# Designing a nanobody against an MmcQ/YjbR family protein

A methionine on a helix marks this site on the target, an MmcQ/YjbR family DNA-binding protein from Alphaproteobacteria. With a valine and nearby leucines, it forms a hydrophobic patch whose rim is largely acidic. The binder is a 113-residue nanobody, numbered sequentially rather than by an antibody convention.

Target sequence: MTTRDLTNKICASLPGSENSDPWKDVGKSADHDGPRHDVWKIGGKMYACVGSKTPGVSVKTDSIETAQMLIDVGLGTKAPYFHRSWVLLNEDVDEDELRHRLIGAYKIIRGKLTKKAQAALPPFEG

Starting binder: DVQLQASGGGSVQAGGSLRLSCVASQNISSLYGIGWYRQVPGSQRERVALIRRKGIVYAGSVEGRFTISRDNAKNSIYLQMNNLKPEDSAVYYCRAYLREVYWGQGTQVTVSS

This is the structural model for those sequences.
């Protein structure tokens, strides 16, 4: 199971989590392979992204400090085009860490929604 | 939850040596990383030395002078600091990662010229 497949499986299981591929309608990239992006959102806000070209998974973390520590220990690199609180997790990250980070990113972004918006989503126990 | 207790700081003259110790509350071999960071007042914390699963990394300013080591049986890491310089004066923190970031209390190192 690839990191993309596992990410998609985990994110699809989270209540109210939505997938999009913003590039599927504009598959005119210089690569000509067609981009396969999996953008994961909660309440319309992105919490994780699997890009077409760059291996790994970009995820929101709770702080610049957390993102930097993940980089320091060799689990990821700076996520291009994202705030410094995001990290690009390596493809070889183990399943338990990947799951922890995806659920964490989901909880962070879900928690930033208004109370009304959160109440409109399916319940989440975590 | 990982608890970290750092010790071994103190005052020395330039050219001297100190050895810092950090004891973890659980088995350190399971961590993704454990090591030393330092902070000078008014500055951001910087990585000094870190044991990771992929190998040890040092800050360039300390390479060749500082050596990080570990003793898994004692759940401890050490930082041997040789040829200390006034620029090494800082509060040194033991820091670890396993799903979350964990910090020890800092220990002051003061190097006088």
């Amino acid at each position: 199971m690839t990191t993309r497949d596992l990410t998609n499986k985990i994110c699809a299981s989270l209540p109210g989590s939505e997938n999009s591929d913003p590039w599927k309608d504009v598959g005119k990239s210089a690569d000509h392979d067609g981009p396969r992006h999996d953008v994961w959102k909660i309440g319309g806000k992105m919490y994780a992204c699997v890009g077409s070209k760059t291996p790994g998974v970009s995820v929101k973390t709770d702080s610049i400090e957390t993102a930097q520590m993940l980089i320091d220990v060799g689990l990821g690199t700076k996520a291009p085009y994202f705030h410094r609180s995001w990290v690009l997790l390596n493809e070889d990250v183990d399943e338990d860490e990947l799951r922890h980070r995806l659920i964490g990113a989901y909880k962070i972004i879900r928690g930033k929604l208004t109370k009304k918006a959160q109440a409109a989503l399916p319940p989440f126990e975590g | 939850d990982v608890q970290l207790q750092a010790s071994g700081g103190g005052s020395v003259q330039a050219g001297g040596s100190l050895r810092l110790s950090c004891v973890a509350s659980q088995n350190i071999s399971s961590l993704y990383g454990i090591g030393w960071y330092r902070q000078v007042p008014g500055s951001q914390r910087e990585r000094v030395a870190l044991i990771r699963r992929k190998g040890i990394v040092y800050a360039g300013s300390v390479e060749g002078r500082f050596t990080i080591s570990r003793d898994n049986a004692k759940n401890s890491i050490y930082l041997q600091m040789n040829n200390l310089k006034p620029e090494d004066s800082a509060v040194y923190y033991c820091r670890a990662y396993l799903r979350e970031v964990y910090w020890g209390q800092g220990t002051q190192v003061t190097v006088s010229s």

All structures and binding changes here are computed predictions, not observations.

At the start, the binder's CDR3 lays Y97 across the target patch of M69, L70, V73 and L75, while binder R99 meets target D96, E97, H100 and R101 on another helix. Along the rim, the binder's Y32 reaches target D94, its Y37 and R47 engage target D72, and its K54 pairs with target D92. Mutations are always in the binder, and each variant is built on and compared with the working design, the best so far.

Variant 1. The binder with Y97->M + V101->Y is predicted to underperform the starting design. In CDR3, methionine still touches target M69 and V73, but gives up the tyrosine's packing on L70, L75 and E97 and its hydrogen bonds to E97 and R101. The new binder Y101 adds contacts with target E65 and T66, apparently too little to compensate. The start remains the working design.

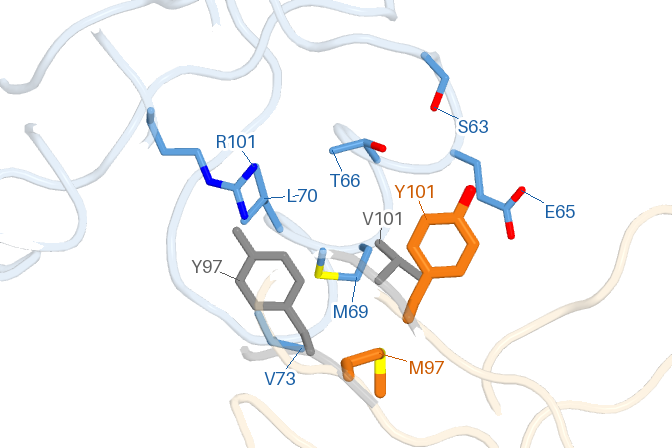
Y97->M + V101->Y near target E65, M69, L70 and V73, with old side chains gray, new ones orange and target residues blue. Dashes in these pictures mark polar contacts in a single prediction; the discussion ignores those that don't recur across predictions.

Variant 2. For R95->S + Y97->F, the predicted binding verdict is favorable. Serine gives up a CDR3 salt bridge to target E65 and only grazes M69. Phenylalanine keeps a ring against target M69, L70 and V73, but lacks the hydroxyl for bonding to E97 and R101. Binder Y37 now packs against target M69, so removing the bulky arginine may let the framework settle closer, though neither mutation is tested alone. Both enter the working design.

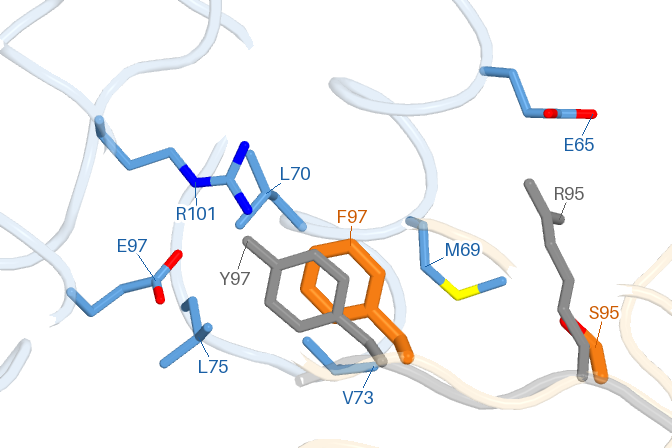
R95->S + Y97->F beside target E65, M69, L70, V73, E97 and R101.

Variant 3. Should G33->L + R99->I be adopted, the target is expected to be held far more weakly. In the working design, G33 of CDR1 just brushes target V73, and binder R99 forms a salt bridge with target E97 and a hydrogen bond with H100. The variant cannot be placed reliably on the target, so crowding at binder position 33 and lost polar bonding at 99 are only guesses. Neither mutation is kept.

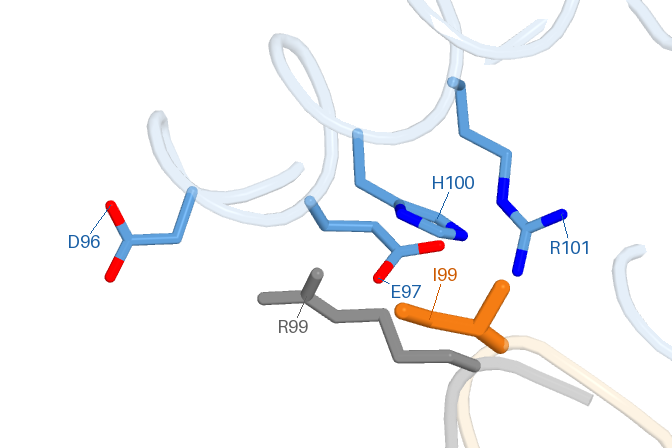
R99->I, with the variant laid onto the earlier design's pose, near target D96, E97, H100 and R101.

Variant 4. G33->A + V101->H makes the nanobody bind worse in the prediction. Alanine presses on target V73, which glycine hardly reaches, while histidine keeps the valine's contact with target M69 but not E65. Binder Y32 also loses its hydrogen bond to target D94 and its packing on E97, suggesting that even a methyl group next door can disturb CDR1. The pair is dropped.

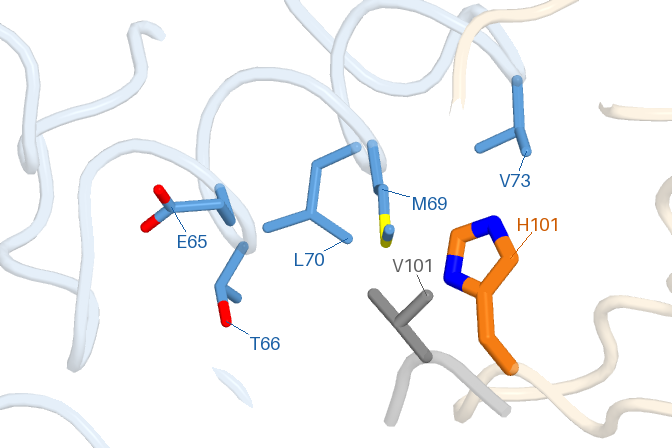
V101->H next to target E65, T66 and M69.

Variant 5. With Y32->R + F97->W in place, the modelled binder appears to fall far short of the working design. Arginine makes salt bridges to target D94 and E97, but abandons the tyrosine's packing on V73 and L75. Tryptophan reaches further than phenylalanine, adding target L75 and R101. These gains do not explain the result; perhaps exposed salt bridges poorly replace a ring covering hydrophobic surface. The working design stands.

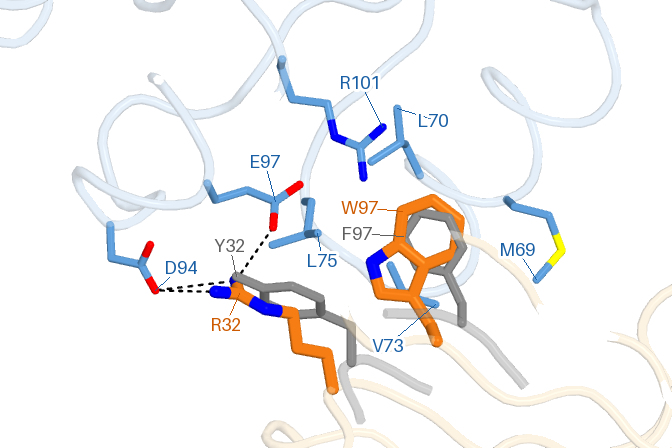
Y32->R + F97->W among target M69, V73, L75, D94, E97 and R101.

Variant 6. The binder with G33->D + L50->V is predicted to underperform the working design by a wide margin. Aspartate puts a negative charge against hydrophobic target V73, probably a costly place for it. In CDR2, the shorter valine loses the leucine's packing on target D72 and V73. Binder R52 picks up target D72, but binder Y37 lets go of both that residue and M69. Neither change carries forward.

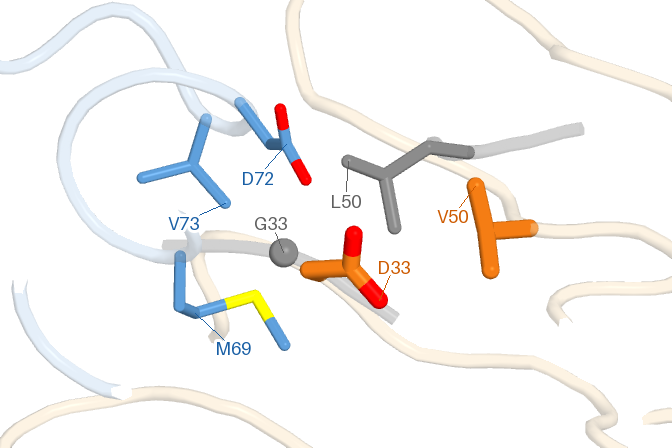
G33->D + L50->V facing target M69, D72 and V73.

Variant 7. Looking at S95->V + R99->Q, the computed verdict is unfavorable. Valine, like serine, only skims target M69. Glutamine preserves packing on target H100 and the backbone hydrogen bonds to H100 and R101, but being neutral it cannot keep the salt bridge to E97. That loss may contribute, as may binder Y32 slipping off target V73 and binder F97 off target L70. The variant is set aside.

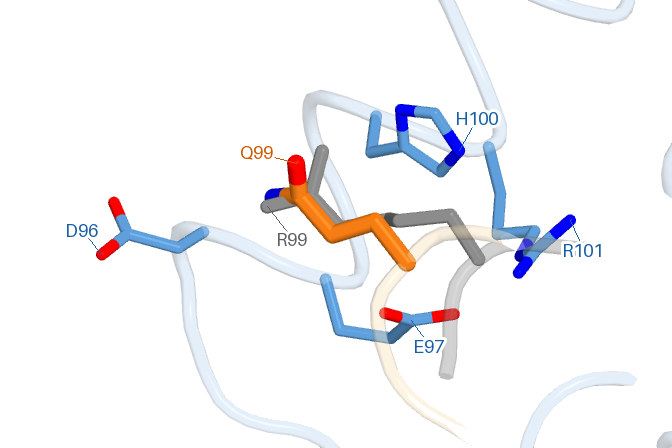
R99->Q alongside target D96, E97, H100 and R101.

Variant 8. Should F97->Y + R99->H be adopted, the target is predicted to be held more tightly. The restored tyrosine again hydrogen-bonds to target E97 and R101 and extends its packing to L75 and E97. Histidine trades the arginine's salt bridge with target E97 for a hydrogen bond, and lies against D96, E97 and H100. Binder R53 also gains a salt bridge to target D94. Rings with polar groups plausibly suit this boundary between patch and rim, although their shares cannot be separated. Both join S95 in the working design.

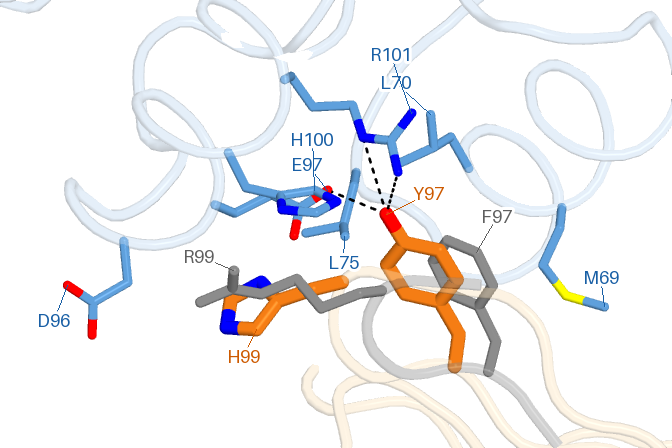
F97->Y + R99->H with target M69, L75, D96, E97, H100 and R101.

Variant 9. Y32->L + Y97->W makes predicted binding far worse. Binder Y32 rests on target L75, D94 and E97 and hydrogen-bonds to D94, whereas leucine scarcely reaches the surface. Tryptophan covers target M69, L70 and V73 but loses L75 and the hydrogen bonds to E97 and R101. Hydrophobic bulk alone seems insufficient to replace this pair of tyrosines, and both stay.

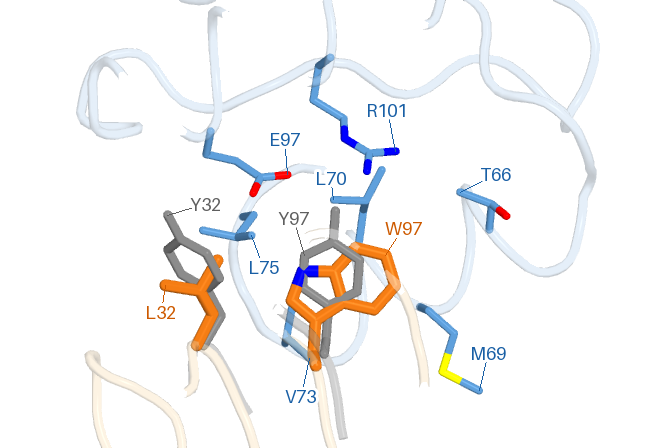
Y32->L + Y97->W near target M69, L70, V73, L75, E97 and R101.

Variant 10. With R52->Q + V101->Y in place, the binder is computed to trail the working design badly. Glutamine in CDR2 keeps the arginine's contact with target V73 and adds a hydrogen bond to the D72 backbone. Tyrosine retains packing on target M69, bonds to its backbone and reaches V73. However, binder Y97 loses target M69, and binder E100 loses a salt bridge to target R101. The larger residue at binder position 101 may gain its contacts at its neighbors' expense. Both mutations are discarded.

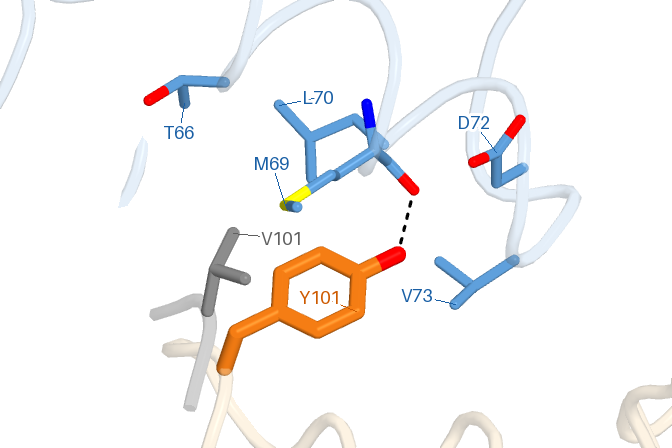
V101->Y beside target T66, M69, D72 and V73.

Variant 11. The binder with G33->L + K54->L is expected to bind more weakly than the working design. Leucine 33 packs against target M69, D72 and V73, well beyond glycine's reach, while leucine 54 forfeits the CDR2 salt bridge to target D92. Binder R53 loses target D94, and binder Y97 loses target L75. The added packing apparently fails to repay these losses, and the working design is unchanged.

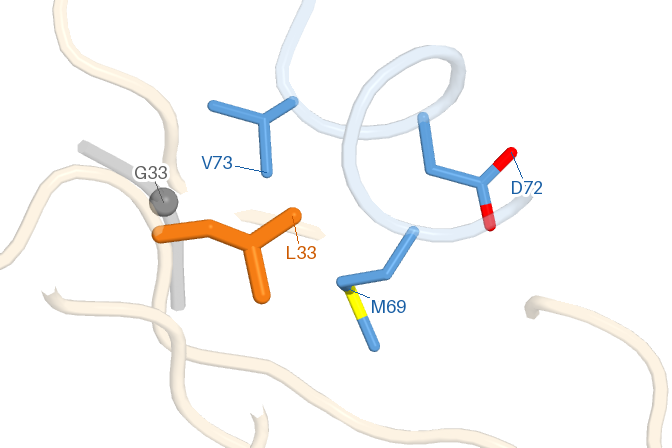
G33->L facing target M69, D72 and V73.

Variant 12. For R53->N + S95->R, the predicted verdict is strongly unfavorable. Asparagine drops the salt bridge to target D94 and finds no lasting partner. The returning arginine does not recover its original pairing with target E65, and merely brushes M69 and V73. Binder Y37 loses target M69 and D72, which fits the idea from variant 2 that a long side chain at position 95 obstructs the framework. Neither mutation is retained.

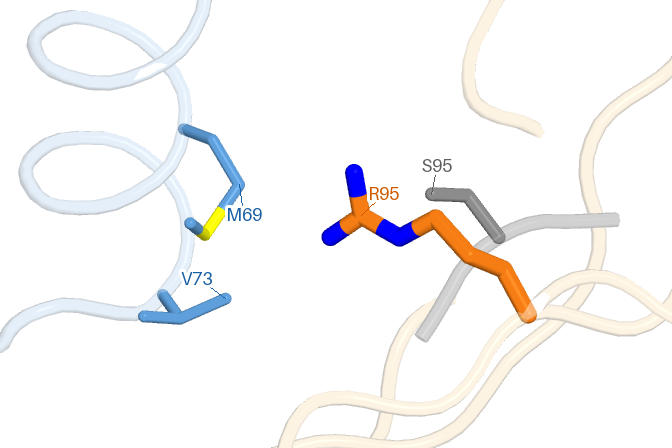
S95->R near target M69 and V73.

Variant 13. Should Y32->L + G33->A be adopted, the modelled hold on the target will be far weaker. Leucine again makes only glancing contact where tyrosine packs against target L75, D94 and E97, and it has no hydroxyl to offer D94. Alanine gains packing on target V73, but the binder's R47, R53 and E100 lose salt bridges. Altering CDR1 thus seems to unsettle other parts of the interface, and the pair is dropped.

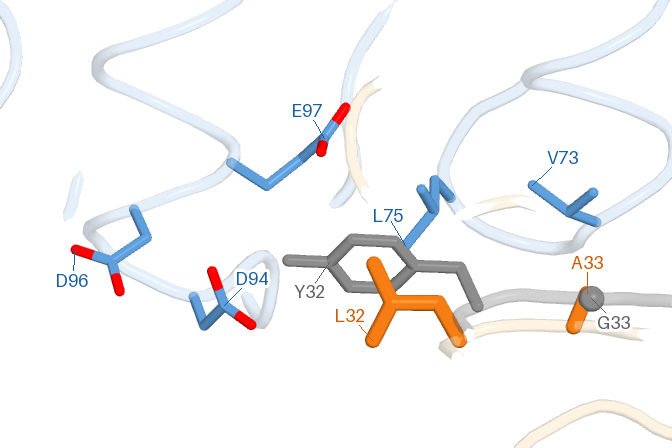
Y32->L + G33->A with target V73, L75, D94 and E97.

Variant 14. G33->L + L50->I makes the nanobody bind much worse in the model. Isoleucine preserves the contact with target D72, and leucine 33 again meets target M69, D72 and V73. Meanwhile, the binder loses its Y32 hydrogen bond to target D94, its R52 packing on target V73 and its K54 salt bridge to target D92. Filling the space beside the glycine probably displaces nearby side chains. The working design stays.

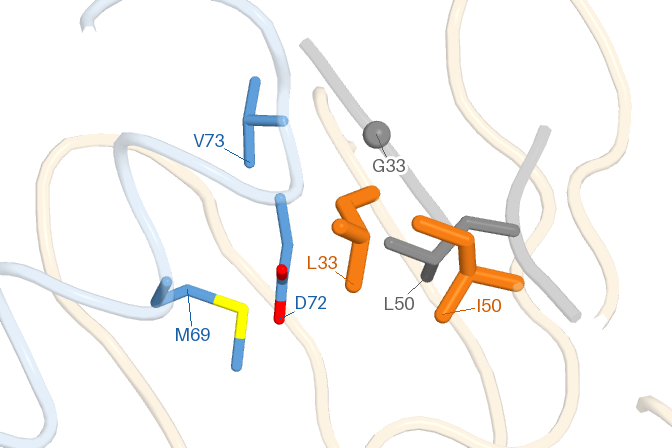
G33->L + L50->I next to target M69, D72 and V73.

Variant 15. With L50->G + K54->R in place, the binder appears to roughly match the working design in predicted binding. Arginine maintains the lysine's salt bridge to target D92, so either positive side chain may serve. Glycine removes the packing on target D72, and binder R47 exchanges its salt bridge there for a hydrogen bond to the target backbone. Binder L50 looks dispensable in this combination, but without a gain the variant is not adopted.

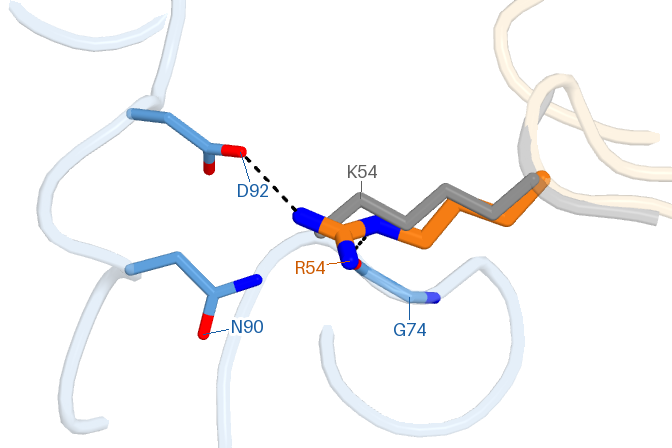
K54->R near target G74, N90 and D92.

Variant 16. The binder with Y32->W + Y97->H is predicted to underperform the working design severely. Tryptophan stays on target L75 and D94 but loses the E97 contact and the hydrogen bond to D94. The smaller histidine touches only target M69 and V73, without the tyrosine's bonds to E97 and R101. Ring size and the placement of polar groups seem to matter beyond aromatic character. Neither mutation is kept.

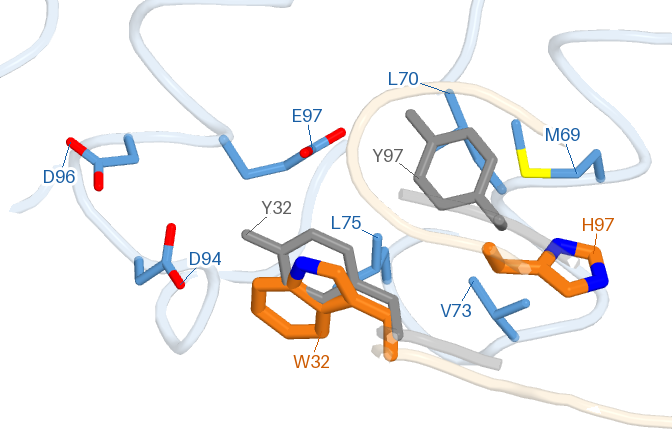
Y32->W + Y97->H among target M69, V73, L75, D94, E97 and R101.

The best design overall is variant 8, predicted to bind far better than the start. Because binder position 97 returns to tyrosine, its net change is R95->S + R99->H.

Final binder: DVQLQASGGGSVQAGGSLRLSCVASQNISSLYGIGWYRQVPGSQRERVALIRRKGIVYAGSVEGRFTISRDNAKNSIYLQMNNLKPEDSAVYYCSAYLHEVYWGQGTQVTVSS

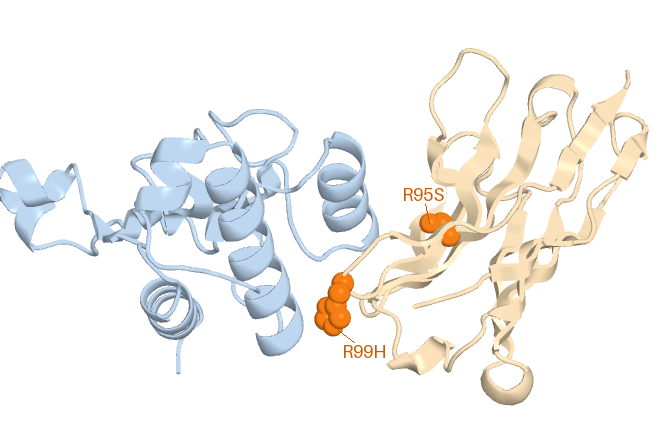
The whole final complex, with the target pale blue, the binder pale orange and the side chains that differ from the start as orange spheres.

The predictions favor a binder that covers the hydrophobic patch while hydrogen-bonding to its rim, although mutations come in pairs here, so each preference is an inference. Tyrosines at binder positions 32 and 97 appear to carry the interface, the first at target L75, D94 and E97, the second spanning target M69, L70, V73 and L75 and bonding to E97 and R101. Phenylalanine is workable at binder position 97. Around this core, the favored binder has histidine at 99 against the target helix, a small serine at 95, a compact valine at 101 and glycine at 33. It keeps positive side chains at 53 and 54 for target D94 and D92, and framework Y37 and R47 on target D72. The predictions discourage adding a side chain at binder position 33, putting bulk at 95 or 101, and swapping either core tyrosine for tryptophan or a nonaromatic residue, even when the replacement makes new contacts of its own.